A tyrosine, its phenol ring set between a proline and a lysine on a helix rich in charged residues, is the most distinctive feature of the site examined here. It belongs to the target, a P-II family nitrogen regulator from Nitrospirota, against which variants of a 93-residue minibinder were ranked. All structures and binding effects described below were inferred by computation, and none was observed in an experiment.

The target sequence was: MKMIEAIIKPYKLDDVKEALVEIGVQGMTVSEVKGFGRQKGSKETYRGAEYTTDFIPKVKIELYVADNSVQKVVDTIVRSAKSGSVGDGKIFVSDISHVVRIRTGETGESAL

The starting binder sequence was: SLEEALRELERVIQALPPRHRRHAYRRFRRNLRNVQIAFGLRNLEGVLNHPQAREMYADMVQFFIEFYRRVRERIENGEGAQVEAEEEAEDAQ

The two are predicted to dock like this:
């Protein structure tokens, strides 16, 4: 079992969501985050010195999949989130050792 | 420049068959709204006057130029029915 975490440009959210739903993903969690990286940031002046402010709004999507679905989901996110320019984001895949559906107590893939 | 990119985007969308233009404009406005939300801005003027939001908007415009050039190619290559089905599925969500 894997967790997939994707950090993407905000305007790509609907495209990614629609592509994931099309391949059968039924649940995802979305959060608004800010990222710092190689993207251009705003410049600021403080006491005569120039500083770059560099946190940029991004969207984080989290979802959980069976191991055999990982590559298909990753490929779908890459294709739907890609713009070809700096800041397209990253996808992280993590092992999940245990999952429990709170309502039923189901565990493993049946809890997804 | 962003102004040149916006003129190019308009030209690219207008080159699509009319049935596809409405979907293209609706999708563009929806994605622009996501830029506004991400920066806490109320309208396009706010986006244009916010340096980071303006940059993200310019990035979005460049993406749509390339995307709708490819859509036009698909239609010209006989994939028009598939494009329509994809657009209908997107509208149904």
């Amino acid at each position: 079992m894997k967790m997939i975490e994707a950090i993407i440009k905000p305007y790509k959210l609907d495209d990614v969501k629609e592509a994931l739903v099309e391949i059968g993903v039924q649940g995802m969690t979305v959060s608004e985050v800010k990222g710092f990286g190689r993207q251009k940031g705003s410049k600021e002046t403080y006491r005569g010195a120039e500083y770059t402010t560099d946190f940029i709004p991004k969207v984080k999507i989290e979802l959980y999949v069976a191991d055999n679905s990982v590559q298909k989901v990753v490929d779908t996110i890459v294709r739907s989130a890609k713009s070809g320019s700096v800041g397209d984001g990253k996808i992280f895949v993590s092992d999940i050792s245990h999952v429990v559906r709170i309502r039923t107590g189901e565990t493993g893939e049946s809890a997804l | 420049s962003l102004e040149e990119a916006l003129r190019e985007l308009e030209r690219v969308i207008q080159a699509l068959p009319p049935r596809h233009r409405r979907h293209a404009y609706r999708r563009f406005r929806r994605n622009l709204r996501n830029v506004q939300i991400a920066f806490g801005l109320r309208n396009l003027e706010g986006v244009l006057n916010h340096p980071q939001a303006r940059e993200m908007y310019a990035d979005m415009v460049q993406f749509f130029i390339e995307f709708y050039r490819r859509v036009r190619e698909r239609i010209e290559n006989g994939e028009g029915a598939q494009v329509e089905a994809e657009e209908e599925a997107e509208d149904a969500q």

Each candidate was made by editing the best design so far, initially the starting binder, which could not be placed on the target with confidence.

Against the starting design, the N34F+Q93Y candidate lost on predicted affinity. It replaced two polar amides with aromatic rings, one in binder helix 2 and one at the C-terminus. Neither design had a reliable pose, so contacts could not explain the loss.

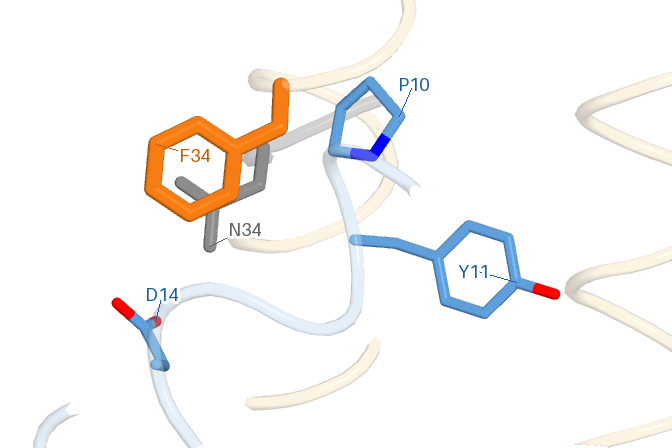
Close-up of N34F, with the old side chain in gray, the new one in orange and target residues Pro10, Tyr11 and Asp14 in blue. Here and below, any dashes link polar atoms that lie close in one sampled model; a bond that most other predictions lack is treated as absent in the text.

Per the model, Q52N probably impaired recognition of the target. The edit kept the amide at this position in binder helix 4 but shortened its reach by one methylene. Length may have mattered, although the placement was too uncertain to show why.

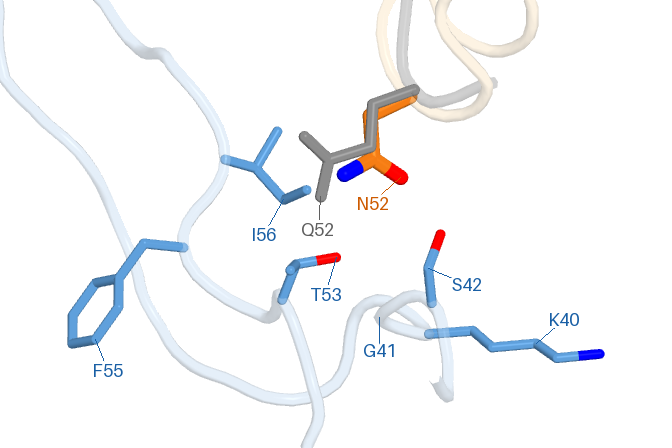
Close-up of Q52N with target residues Lys40, Gly41, Ser42, Thr53, Phe55 and Ile56.

With N34F alone, predicted binding weakened. Exchanging the small amide in helix 2 for a phenyl ring was therefore unfavorable even without the terminal tyrosine. Again no dependable pose emerged, and the starting design was retained.

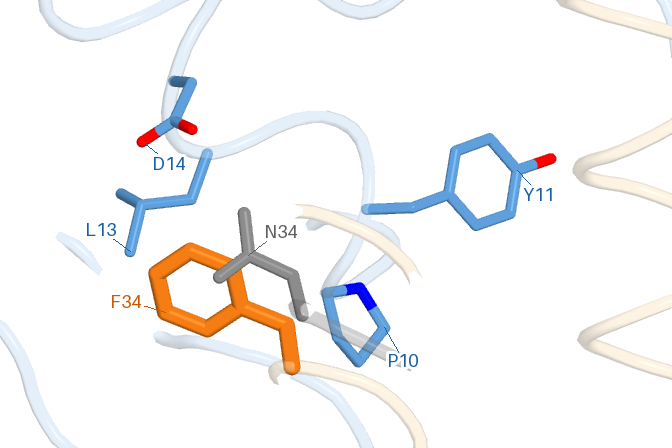
Close-up of N34F with target residues Pro10, Tyr11, Leu13 and Asp14.

Compared with the starting design, the F63L candidate lost on computed affinity. Leucine kept this helix 4 position hydrophobic but gave up the broad, flat face of the ring. With both poses unresolved, the cost could not be traced to a contact.

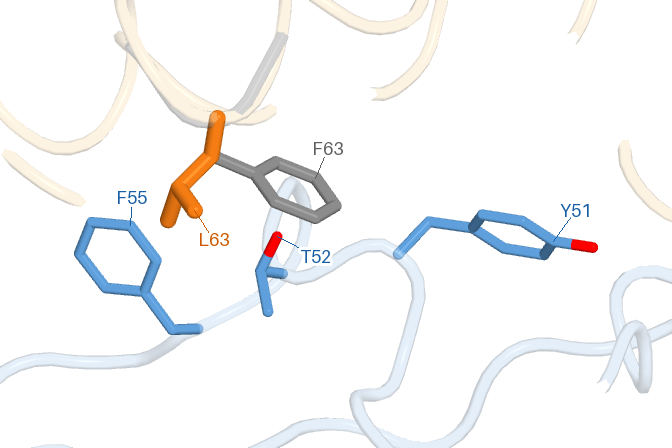
Close-up of F63L, the old binder laid onto the new pose, with target residues Tyr51, Thr52 and Phe55.

According to the model, N34R probably left recognition about where it was. Arginine, like asparagine and unlike phenylalanine, can donate hydrogen bonds, which hinted that polarity mattered more than size at binder position 34. The pose remained uncertain, and the edit was not kept.

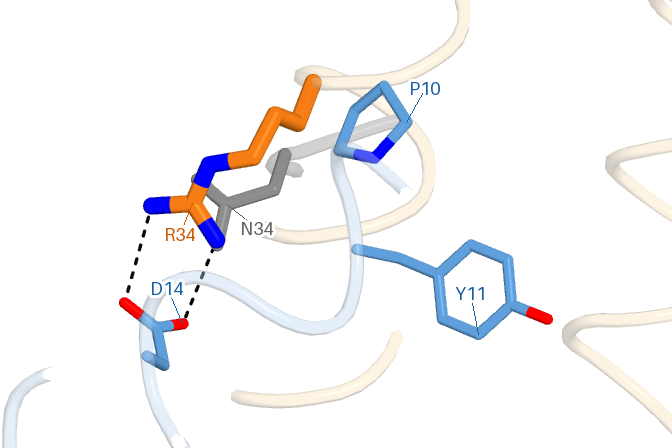
Close-up of N34R with target residues Pro10, Tyr11 and Asp14.

With E90R, predicted binding improved. The charge reversal in helix 5 gave a binder that could be placed with confidence, its Arg90 resting against target Glu18 and forming a salt bridge with it. A cation plausibly suited this acidic stretch of the target, where the original glutamate would have been repelled. The edit was carried forward.

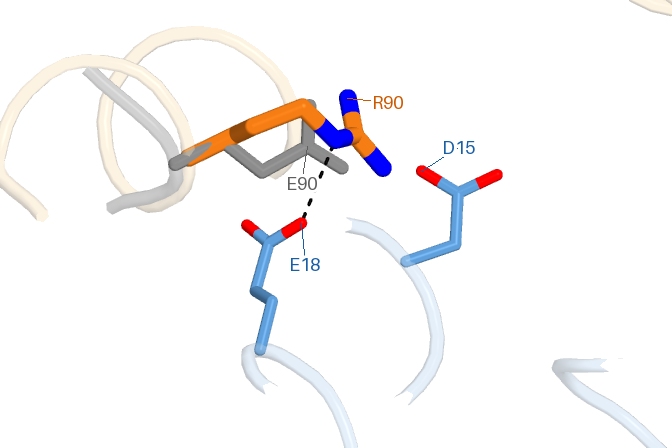
Close-up of E90R with target residues Asp15 and Glu18.

Against the best design so far, the E66R candidate won on predicted affinity. Glu66, in binder helix 4, had made no lasting contact, whereas Arg66 donated a hydrogen bond to the backbone of target Ser83. The gain probably reflected arginine's length and its ability to engage a loop carbonyl, which a carboxylate cannot do. E66R was kept alongside E90R.

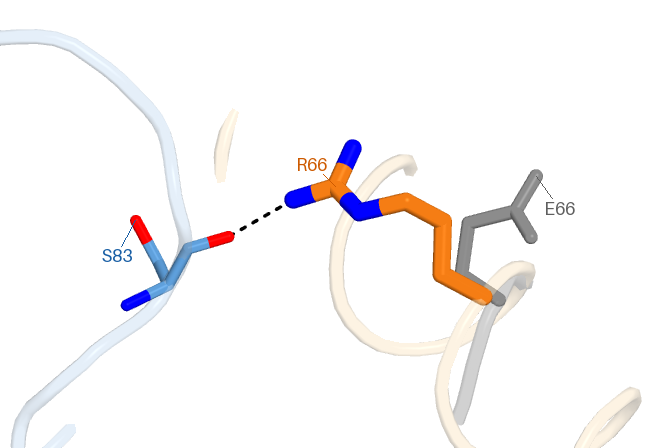
Close-up of E66R with target residue Ser83.

In the model, P51H probably left recognition intact. Neither proline nor histidine at this position in binder helix 4 engaged the target consistently, which fitted the neutral result. Proline was retained.

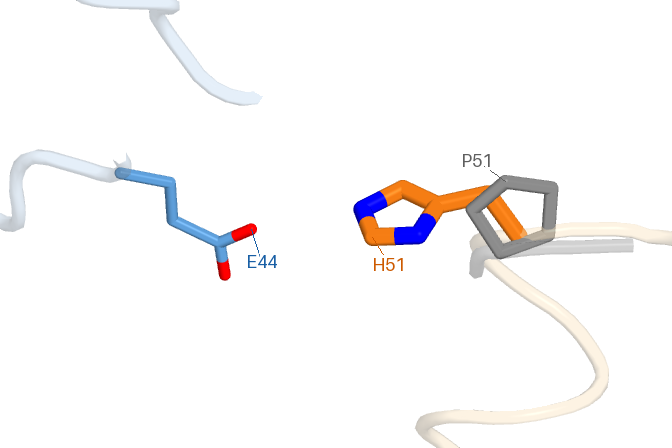
Close-up of P51H with target residue Glu44.

With M56Q, modelled binding weakened sharply. Met56, in binder helix 4, had lain against the rings of target Pro10 and Tyr11, and the glutamine variant could no longer be placed reliably. Because the two side chains are similar in length, the likely cause was chemical: a flexible, nonpolar thioether suits ring surfaces, while an amide is costly to bury without hydrogen-bonding partners.

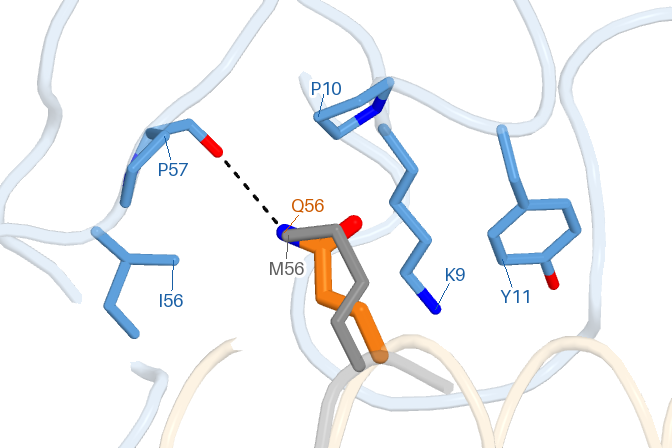
Close-up of M56Q with target residues Lys9, Pro10, Tyr11, Ile56 and Pro57.

Relative to the best design so far, the R30F+A38S candidate lost heavily on predicted affinity. In binder helix 2, Arg30 had formed a salt bridge with target Glu18, and Ala38 had sat against target Pro10. The edits removed the charge from the former contact and introduced a hydroxyl at the latter, leaving no trustworthy pose. Either or both could have been responsible.

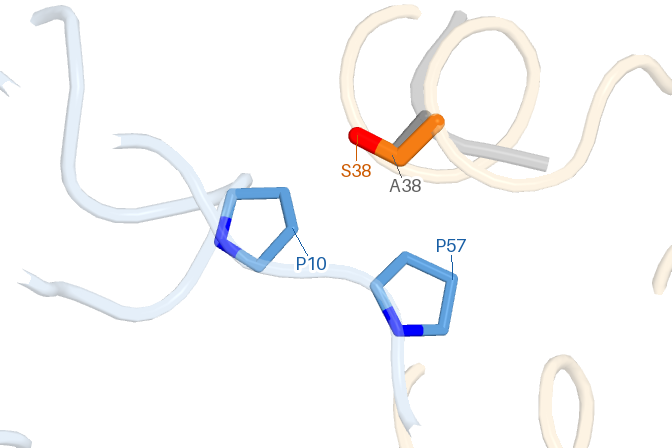
Close-up of A38S with target residues Pro10 and Pro57.

Per the model, D59W probably impaired recognition severely. Asp59, in binder helix 4, had paired with target Lys9, hydrogen-bonded to target Tyr11 and Ser85, and pressed against that same tyrosine. With tryptophan the pose became indeterminate. A bulky, neutral indole presumably could neither fit this polar junction nor replace the carboxylate that tied it together.

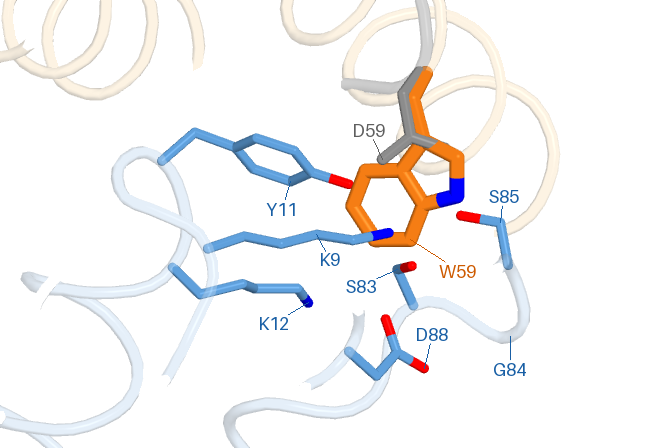
Close-up of D59W, the variant laid onto the earlier design's pose, with target residues including Lys9, Tyr11, Lys12 and Ser85.

With R27K, predicted binding improved. Lysine preserved the salt bridge that arginine had made from binder helix 2 to target Asp15, so the local contacts did not explain the gain. Elsewhere, binder Arg90 acquired a salt bridge with target Glu22, suggesting a small adjustment in how the binder sat along the acidic helix. R27K joined E66R and E90R in the best design so far.

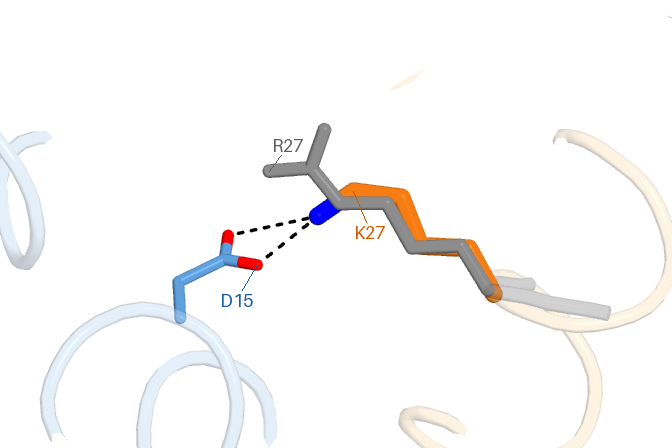
Close-up of R27K with target residue Asp15.

Against that design, the F67R candidate tied on computed affinity. Phe67, in binder helix 4, had had no stable partner on the target. Arg67 formed a salt bridge with target Asp15, and binder Lys27 gained one with target Glu18, but the new arginine also lay near the positive charge of target Lys12. Attraction and repulsion may have roughly cancelled, and the candidate was not adopted.

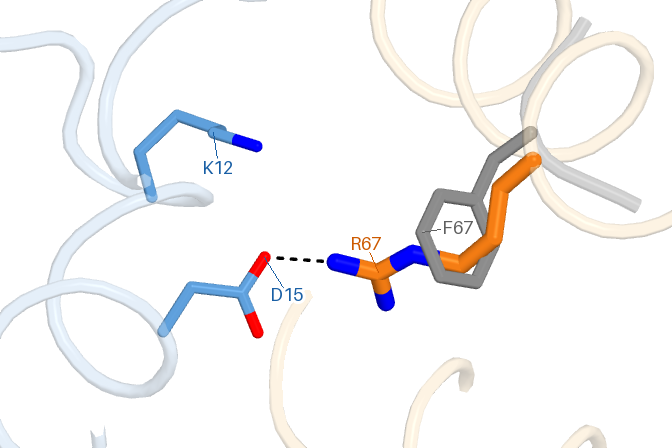
Close-up of F67R with target residues Lys12 and Asp15.

The model indicated that R90E probably impaired recognition. The restored glutamate in binder helix 5 still touched target Glu18, but it set two negative charges side by side and forfeited the salt bridge to target Glu22. This reversal supported the inference that the charge of Arg90 mattered beyond its packing, and arginine stayed.

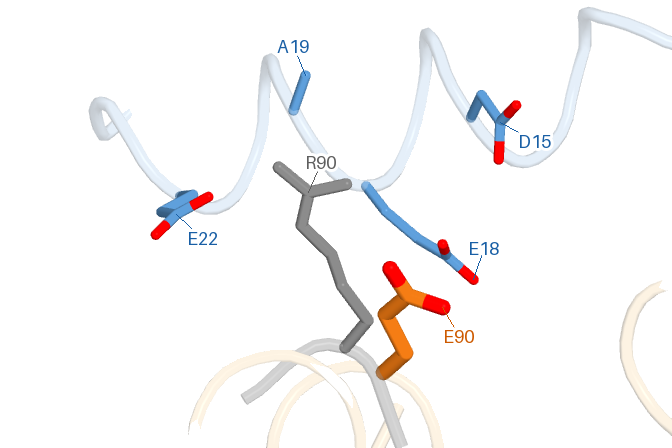
Close-up of R90E with target residues Asp15, Glu18, Ala19 and Glu22.

With N34H, predicted binding held steady. Binder Asn34 was by now seen to hydrogen-bond to target Asp14, and histidine kept that bond while adding packing against target Leu13 and Asp14. The extra surface brought no evident benefit, so asparagine remained.

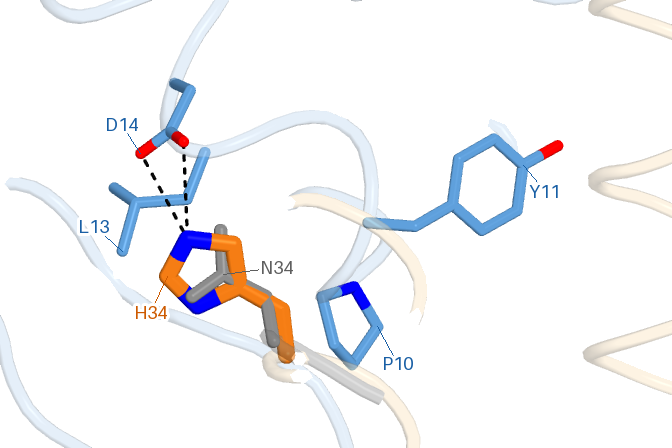
Close-up of N34H with target residues Pro10, Tyr11, Leu13 and Asp14.

Set against the best design so far, the N34M candidate lost on predicted affinity. Methionine traded the hydrogen bond to target Asp14 for nonpolar contact with target Tyr11 and Leu13, and binder Phe63 ceased to rest on that tyrosine. Although the backgrounds differed, the results at position 34 agreed: arginine and histidine were tolerated, whereas phenylalanine and methionine were not. A hydrogen-bond donor thus appeared more useful there than hydrophobic surface.

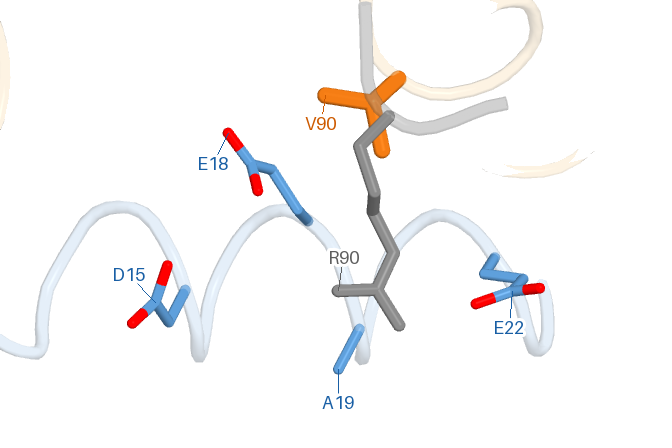
Close-up of N34M with target residues Pro10, Tyr11, Leu13 and Asp14.

With M60Y+R90V, modelled binding weakened greatly. Met60, in binder helix 4, had leaned on target Tyr11, while binder Arg90 had lain along target Glu18 and paired with Glu22. The variant had no reliable placement. A rigid phenol may have crowded the target tyrosine, and valine could not supply a salt bridge, but the two effects could not be separated.

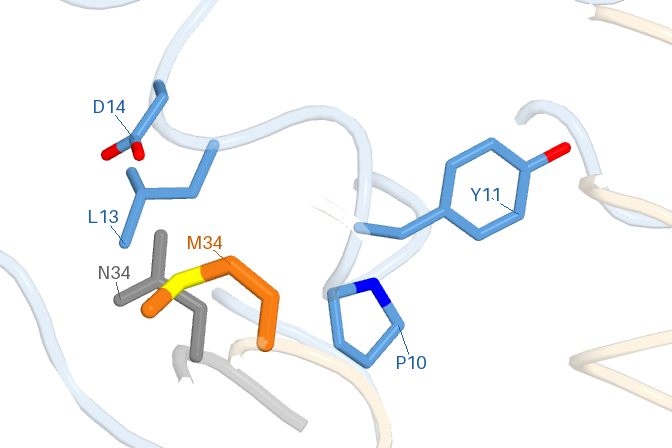
Close-up of R90V with target residues Asp15, Glu18, Ala19 and Glu22.

Per the model, R30A+Q52K probably impaired recognition severely. Binder Arg30 had formed salt bridges with target Asp14 and Glu18, whereas alanine only grazed Asp14. At binder position 52, lysine kept the contact with target Ile56 but lost glutamine's hydrogen bond to the backbone of target Phe55. Both candidates lacking Arg30 fared very poorly, yet each carried a second edit, so the importance of that arginine remained an inference.

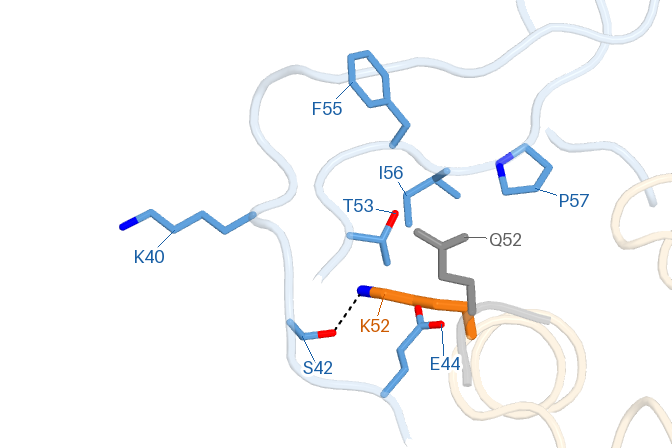
Close-up of Q52K with target residues including Lys40, Glu44, Phe55 and Ile56.

Against the best design so far, the N31A+F67R candidate won on predicted affinity. In binder helix 2, Ala31 gave up asparagine's hydrogen bond to the backbone of target Tyr11 but stayed packed against that residue. Binder Arg67 again paired with target Asp15 close to Lys12, binder Lys27 again reached target Glu18, and binder Arg30 gained packing against target Asp14. Since F67R alone had tied on the same background, the improvement pointed to N31A, either by itself or together with the arginine. A small, helix-favoring alanine may have let the binder settle more closely around the tyrosine. Both edits were kept.

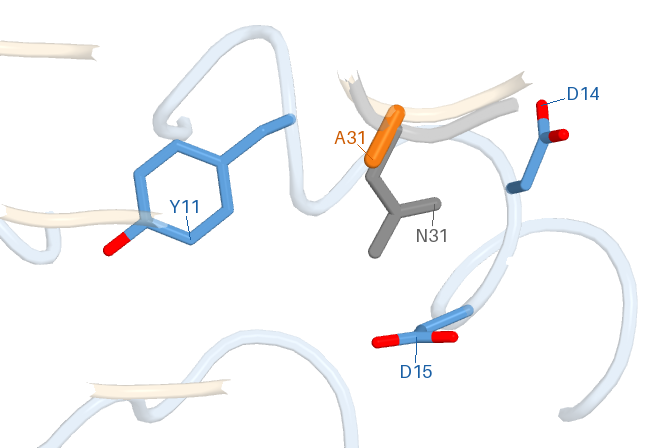
Close-up of N31A with target residues Tyr11, Asp14 and Asp15.

That candidate was the best overall. It differed from the start by R27K+N31A+E66R+F67R+E90R, ranked far above it in predicted binding, and had a confidently modelled interface.

Its sequence was: SLEEALRELERVIQALPPRHRRHAYRKFRRALRNVQIAFGLRNLEGVLNHPQAREMYADMVQFFIRRYRRVRERIENGEGAQVEAEEEARDAQ

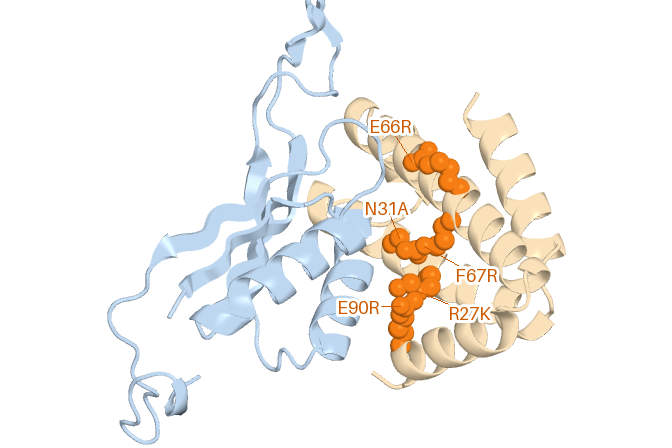
The whole final complex, with the target in pale blue, the binder in pale orange and the side chains that differ from the start as orange spheres.

Taken together, the predictions favored a binder that enclosed target Pro10 and Tyr11 in nonpolar side chains, supplied by Ala31, Val35 and Ala38 of helix 2 and Met56, Met60 and Phe63 of helix 4. Beside this core they favored a small carboxylate at binder position 59, linking target Lys9, Tyr11 and Ser85, and a hydrogen-bond donor at position 34, facing target Asp14. The target's loops were best met by glutamine at binder position 52, next to target Ile56, and arginine at position 66, reaching the backbone of target Ser83.

Along the target's acidic run of Asp14, Asp15, Glu18 and Glu22, the predictions favored positive charge on the binder: lysine at position 27, arginine at 90 and, less certainly, arginine at 30. Arginine at 67 was accommodated but brought no gain alone, perhaps because of nearby target Lys12. They disfavored an acid at binder position 90, a polar amide at 56, a bulky aromatic at 59, hydrophobic replacements at 34, and the smaller side chains tried at 52 and 63.